Side-chain changes in a minibinder against a staphylococcal hydrolase

The target was an alpha/beta hydrolase family protein from Staphylococcus.

Target sequence: LLRLLHDKYPQAFIHMVGFSRGGLQGLLTFQDLPVSSYIIWGGVSDIDLMYEERVDLRGMLRRMIGHPKKDRAAYEARQAIPNINENSPPILIVHRGKDQQVGIHHAYYLADQLELKGAAHETLYQMAEGHVPRQPAMVETLTYIKEFMNQVELHR

Starting binder: MSEIRVIVILLDGSLYEELLEAAEEEDEELAEEIEEEIEDVEEIAEEIKKFFSEDPEEENRIFVVF

Here is the predicted structure of the unmutated complex.
Amino acid sequence: LLRLLHDKYPQAFIHMVGFSRGGLQGLLTFQDLPVSSYIIWGGVSDIDLMYEERVDLRGMLRRMIGHPKKDRAAYEARQAIPNINENSPPILIVHRGKDQQVGIHHAYYLADQLELKGAAHETLYQMAEGHVPRQPAMVETLTYIKEFMNQVELHR
Amino acid sequence: MSEIRVIVILLDGSLYEELLEAAEEEDEELAEEIEEEIEDVEEIAEEIKKFFSEDPEEENRIFVVF
Repeated sequence: LLRLLHDKYPQAFIHMVGFSRGGLQGLLTFQDLPVSSYIIWGGVSDIDLMYEERVDLRGMLRRMIGHPKKDRAAYEARQAIPNINENSPPILIVHRGKDQQVGIHHAYYLADQLELKGAAHETLYQMAEGHVPRQPAMVETLTYIKEFMNQVELHR
Repeated sequence: MSEIRVIVILLDGSLYEELLEAAEEEDEELAEEIEEEIEDVEEIAEEIKKFFSEDPEEENRIFVVF
């Protein structure tokens, strides 16, 4: 899809927003196809963290991928963070403190890793927000994201 | 013209597609739960799409991907 969008809009800024379970996919996608920025909103950042957190999915993850301790290569092949570097697009990490579907530790881990790797990033933690954003919190978050995109476009 | 902003919204990804396919073969109850989780995020994607589509300051082109 991104390749088609680059062909159709060769002069456009392309931003990605990975919401929830799409978060990991976006982290993987920008490594192959450049984007202007990536916003990970309540997203999965690490498949080992997902395995530990989602007890209900562990059986299927083991069947599909393997055991995280016994099959390390299979888990590493699906991780995004090892390939992130200082040339990665700017990342905005948005996460809700009370999110029980994707725990905020995904955001903390990602932020720590981006700092270590020298990758440009910014965080917006919404500690008082519950599982589903409500107005006006939704509009405030989207306004922040819009301003982030604006700043990225101004600075390349 | 040169000020078109493209926004790609990723709600799920290949991992959840793989999980759904595997569950459909082995565990229909889990497959139904995964499908419900996928559907829940679609409402939020519509809110994001609405916000950027109604933005008078930018010409946004929005693509939602599952």

All structures and binding changes described here were computed predictions, not laboratory measurements.

The first variant, F52M, was predicted to be neutral for binding and was not kept. In the binder's second helix, Phe52 had rested against the target's Lys146 and Met149. Methionine retained only Lys146, suggesting that an aromatic ring was dispensable here.

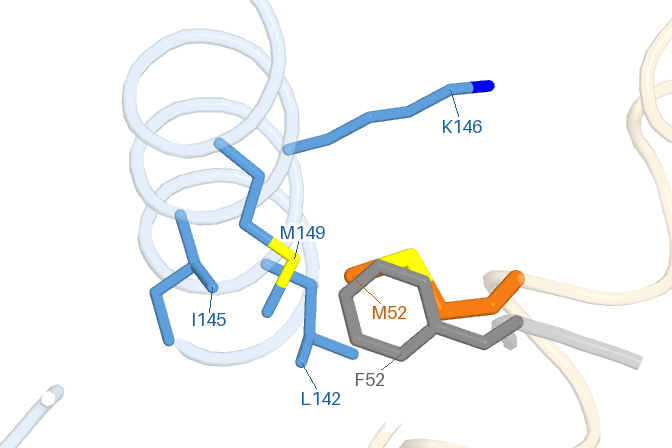
F52M near target Leu142, Ile145, Lys146 and Met149, with the old side chain gray, the new one orange and target residues blue. These views use one predicted model apiece and draw its polar contacts as dashes; the text counts only contacts that most of the models share.

L15K with A23K, both in the binder's first helix, seemed not to matter for predicted binding and was set aside. Leu15 had only grazed the target's Met64 and Arg78, whereas lysine lay against target Arg21 despite their shared charge. Lys23 found no lasting partner.

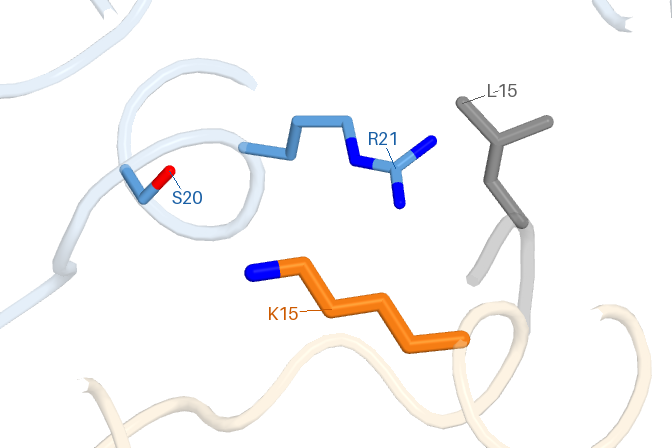
L15K near target Ser20 and Arg21, with the old binder overlaid on the new pose.

Compared with the starting design, R5T with V8F gave equivalent computed binding and was not retained. In the binder's first strand, Thr5 exchanged arginine's contacts with target His15, Met149, Asn150 and Glu153 for a hydrogen bond to Glu153. Phe8 preserved the backbone hydrogen bonds and added packing against target Leu1, Leu5 and Met16. Gains and losses may have cancelled.

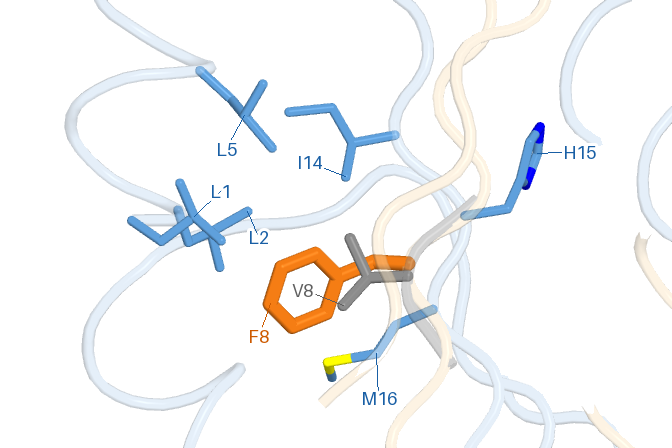
V8F among target Leu1, Leu2, Leu5, Ile14, His15 and Met16.

With V6I and I9V, binding was expected to be better, and this variant became the best design so far. Ile6 kept valine's contacts with target Tyr9 and Ile14 and its backbone bonds to Phe13 and His15, while also reaching Leu5 and Ala12. Further along the strand, position 9 only brushed target Val17 with either residue. Fuller hydrophobic packing at position 6 was a plausible cause, although neither change was tested alone.

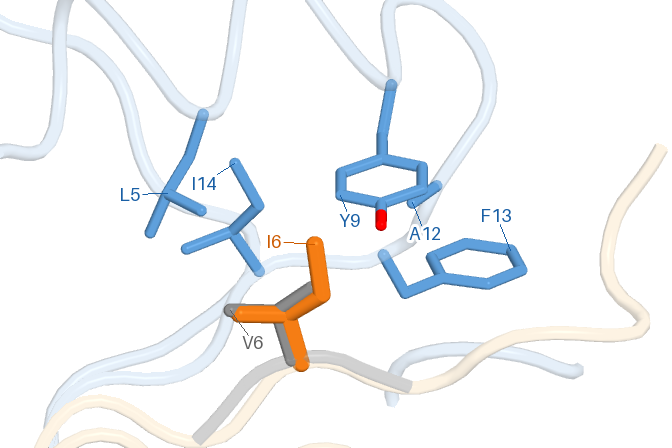
V6I beside target Leu5, Tyr9, Ala12, Phe13 and Ile14.

V8L was predicted to be neutral for binding and was not adopted. Like valine in this model, leucine touched target Met16 and formed backbone bonds with His15 and Val17, so its extra bulk brought no new partner.

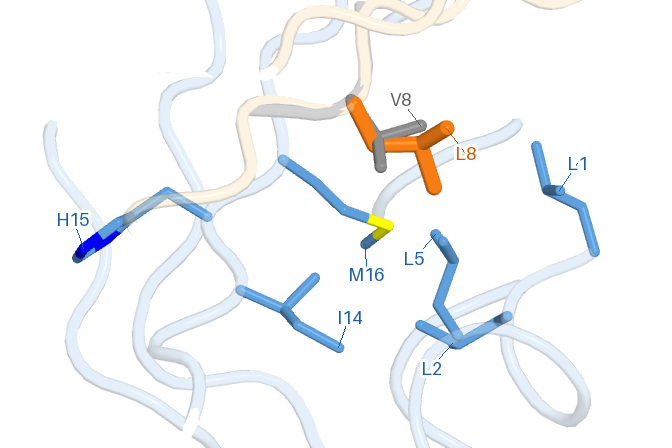
V8L among target Leu1, Leu2, Leu5, Ile14, His15 and Met16.

E57K seemed to hurt predicted binding and was discarded. Glu57, in a binder loop, had formed a salt bridge with target Lys146, whereas lysine made no stable contact. Removing this charge pairing probably contributed, although the bridge had also vanished in the F52M model without a penalty.

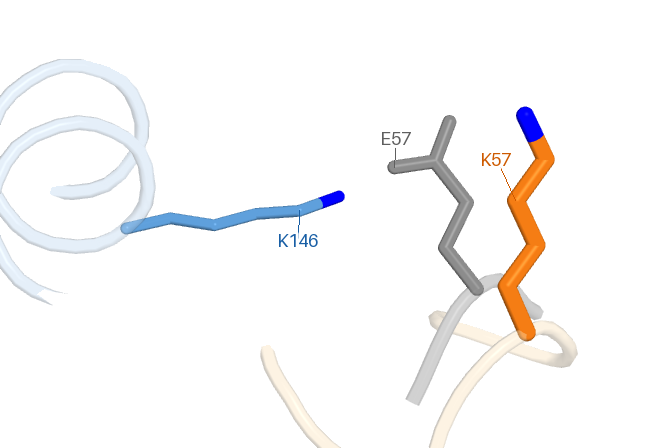
E57K beside target Lys146.

Against the best design so far, I34L gave better computed binding and was carried forward. In the binder's second helix, both residues made the same backbone hydrogen bond to target Arg21. Leucine generally suits helices better than beta-branched isoleucine, but the contacts did not explain the gain.

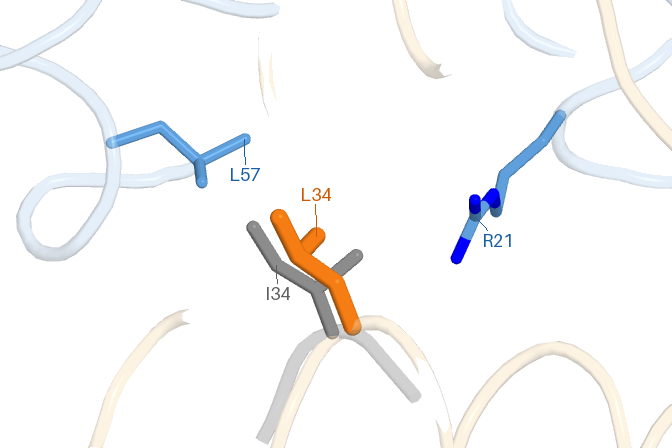
I34L near target Arg21 and Leu57.

With V9I and L10D, binding was expected to be poorer, and both were dropped. Binder Leu10 had formed backbone bonds with target Val17 and Phe19 and packed against Gln25. Neither new residue held a contact, and the binder shifted, losing the backbone bond between its Ile4 and target Phe13. A charged group may have been ill suited to this paired strand, although V9I could also have contributed.

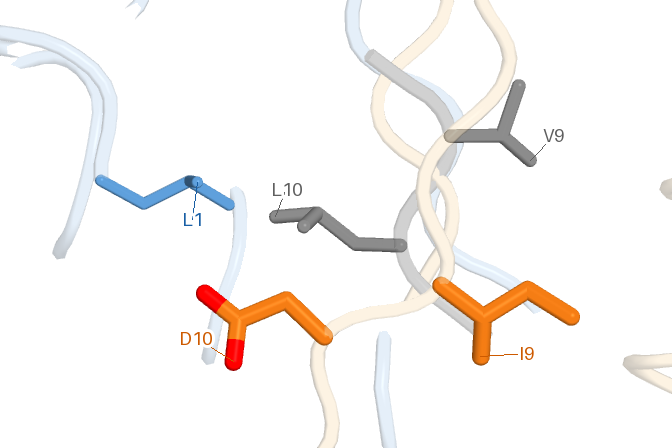
L10D and V9I with target Leu1, the old binder overlaid on the new pose.

L10S was predicted to be unfavorable for binding and was rejected. Serine likewise lost leucine's contacts, and the binder again moved. Since this change was uncharged and made alone, it suggested that a sizeable nonpolar side chain at position 10 helped hold the strands together.

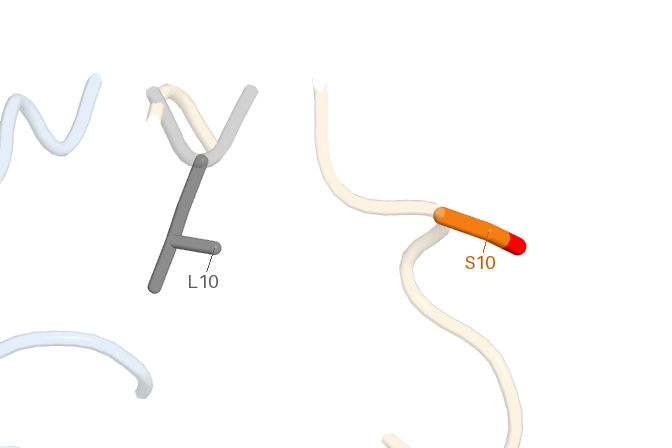
L10S, with the old binder overlaid on the new pose and no target residue close enough to draw.

L11M seemed to help predicted binding and was incorporated into the best design so far. In the loop after the binder's first strand, Leu11 had only skimmed target Phe19, Arg21 and Gly22. Methionine settled against Phe19, perhaps because its flexible, unbranched chain could better approach the aromatic ring.

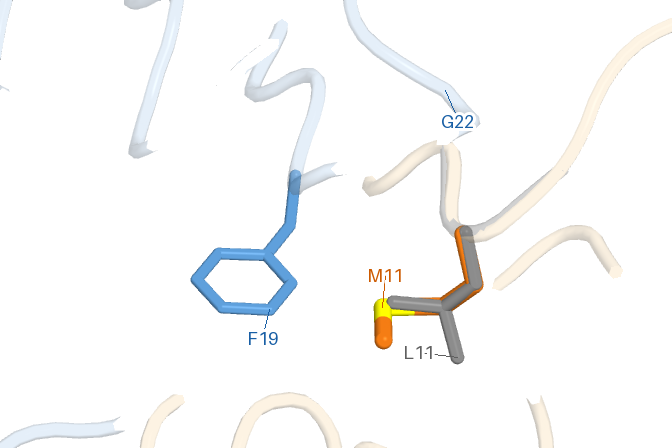
L11M beside target Phe19 and Gly22.

Relative to that design, E33Y gave far worse computed binding and was not kept. Glu33, in the binder's second helix, had sat near the similarly charged target Asp56. Tyrosine removed this apparent repulsion but scarcely met Asp56 or Arg54. The contacts left the size of the loss unexplained.

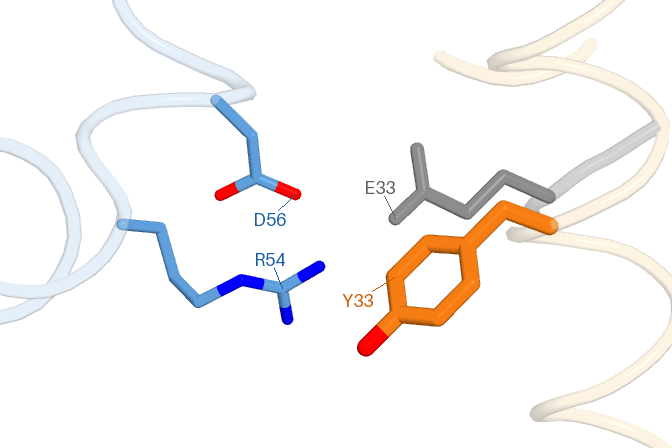
E33Y near target Arg54 and Asp56.

When V8L was made again, now alongside I34L and L11M, binding was expected to be poorer, and valine was retained. Leucine kept the backbone bonds and added packing against target Leu1, Leu2 and Met16, but binder Glu37 lost its salt bridge to target Arg21. Given the earlier neutral result, the effect apparently depended on the surrounding design.

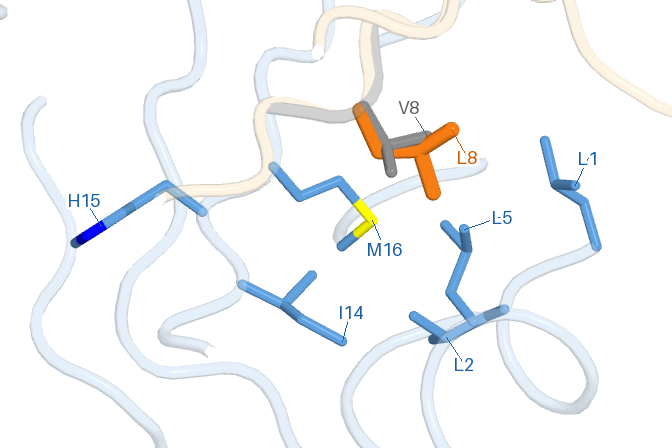
V8L among target Leu1, Leu2, Leu5, Ile14, His15 and Met16.

A23I was predicted to be strongly unfavorable for binding and was discarded. Binder Ala23 had lightly touched target Met60, and isoleucine made no lasting contact. Elsewhere, binder Leu10 and Met11 lost their interactions with target Phe19, and Asp12 its salt bridge to Arg21. Because lysine had been tolerated here in an earlier pair, beta-branching within the helix was a likelier cause than size alone.

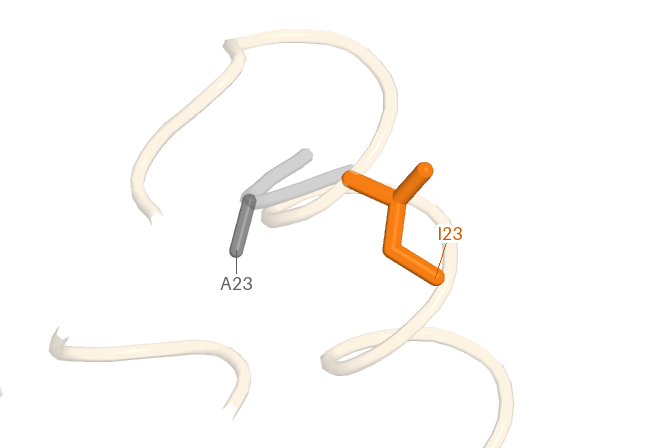
A23I, with the old binder overlaid on the new pose and no target residue close enough to draw.

V8L with L10M seemed to hurt predicted binding and was set aside. Both residues preserved their backbone bonds. Leu8 again reached target Leu1, Leu2 and Met16, while Met10 added Met16 and Gly22 to its contact with Gln25. Since V8L alone had already lowered the prediction, the loss could not be assigned to methionine.

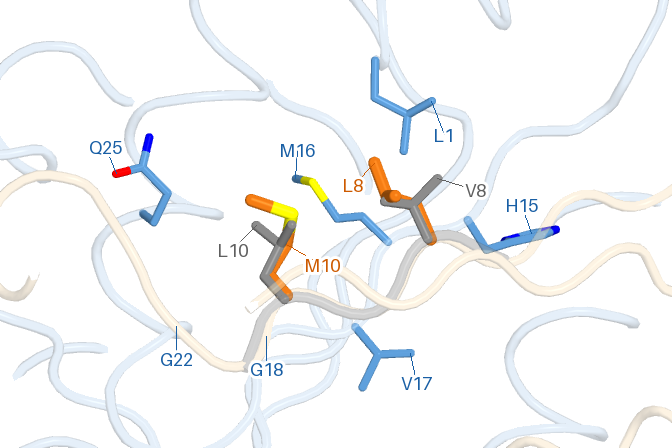
L10M and V8L near target Leu1, His15, Met16, Val17, Gly18, Gly22 and Gln25.

Compared with the best design so far, D12K with E58R gave worse computed binding and was not adopted. In the binder's loops, Lys12 gave up aspartate's packing and salt bridge with target Arg21, while Arg58 turned a like-charge approach to target Glu153 into a salt bridge. The pairing with Arg21 may have mattered more, although the changes were not separated.

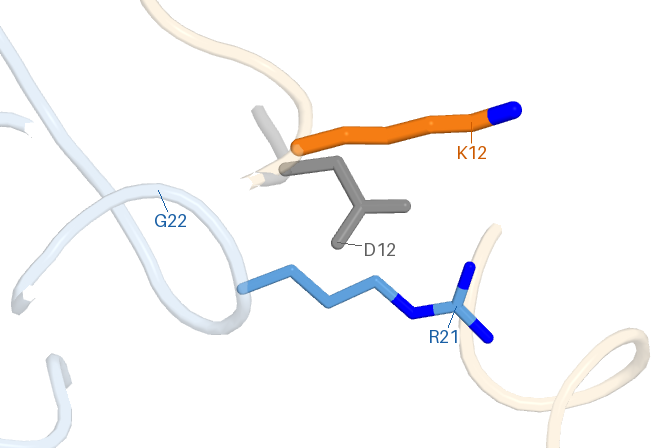
D12K near target Arg21 and Gly22.

With L15S, binding was expected to be much poorer, and the change was rejected. By this stage, binder Leu15 packed against target Ile47 and Met50, whereas serine only grazed Met64. The neighboring Met11, Asp12 and Ser14 also lost contacts with target Phe19, Arg21 and Gln25, respectively. Lysine, tolerated earlier in a pair, has a long aliphatic stem, so the short polar serine may have offered too little support.

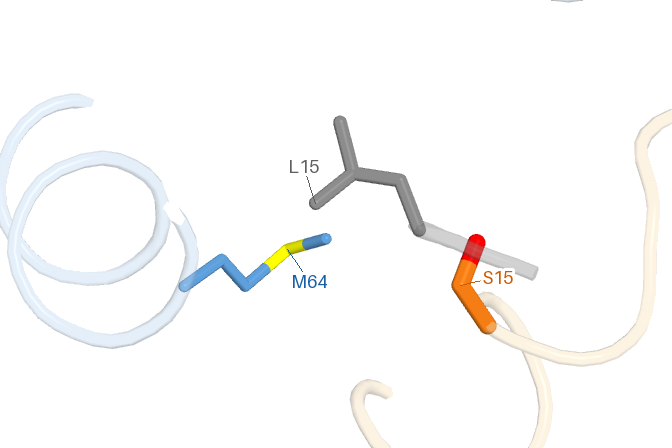
L15S near target Met64, with the old binder overlaid on the new pose.

The best design overall carried V6I, I9V, L11M and I34L. It was predicted to bind far better than the starting design, with a confidently modelled interface.

Final binder: MSEIRIIVVLMDGSLYEELLEAAEEEDEELAEELEEEIEDVEEIAEEIKKFFSEDPEEENRIFVVF

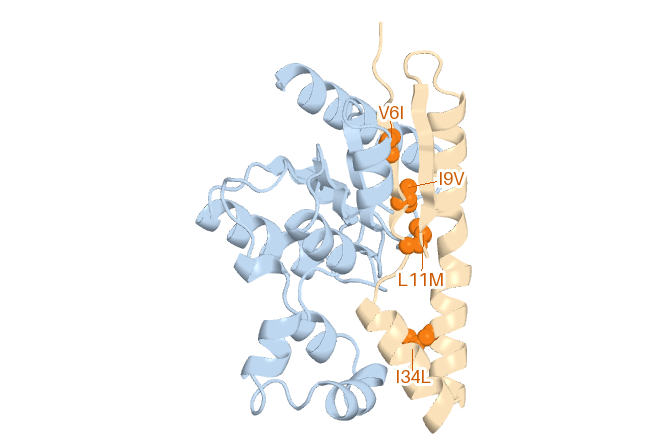
The final complex, with the target pale blue, the binder pale orange and side chains that differ from the start shown as orange spheres.

The predictions favored a binder whose first strand paired with the target's Phe13, His15, Val17 and Phe19. Along it, they favored isoleucine at position 6 (tested together with Val9), compact valine at 8 and leucine at 10, followed by methionine at 11 against target Phe19. In the helices, they favored leucine at 15 against target Ile47 and Met50, alanine at 23, glutamate at 33 and leucine at 34. Binder Leu19, Val41, Ile44, Ile48 and Phe51 supplied further hydrophobic packing but were never varied. Acidic residues at 12 and 57 complemented the target's Arg21 and Lys146.

The models argued against short polar residues at binder positions 10 and 15, isoleucine at 23, tyrosine at 33 and lysine at 57, and probably against lysine at 12. Larger side chains at position 8 never improved predicted binding, even when they touched more of the target.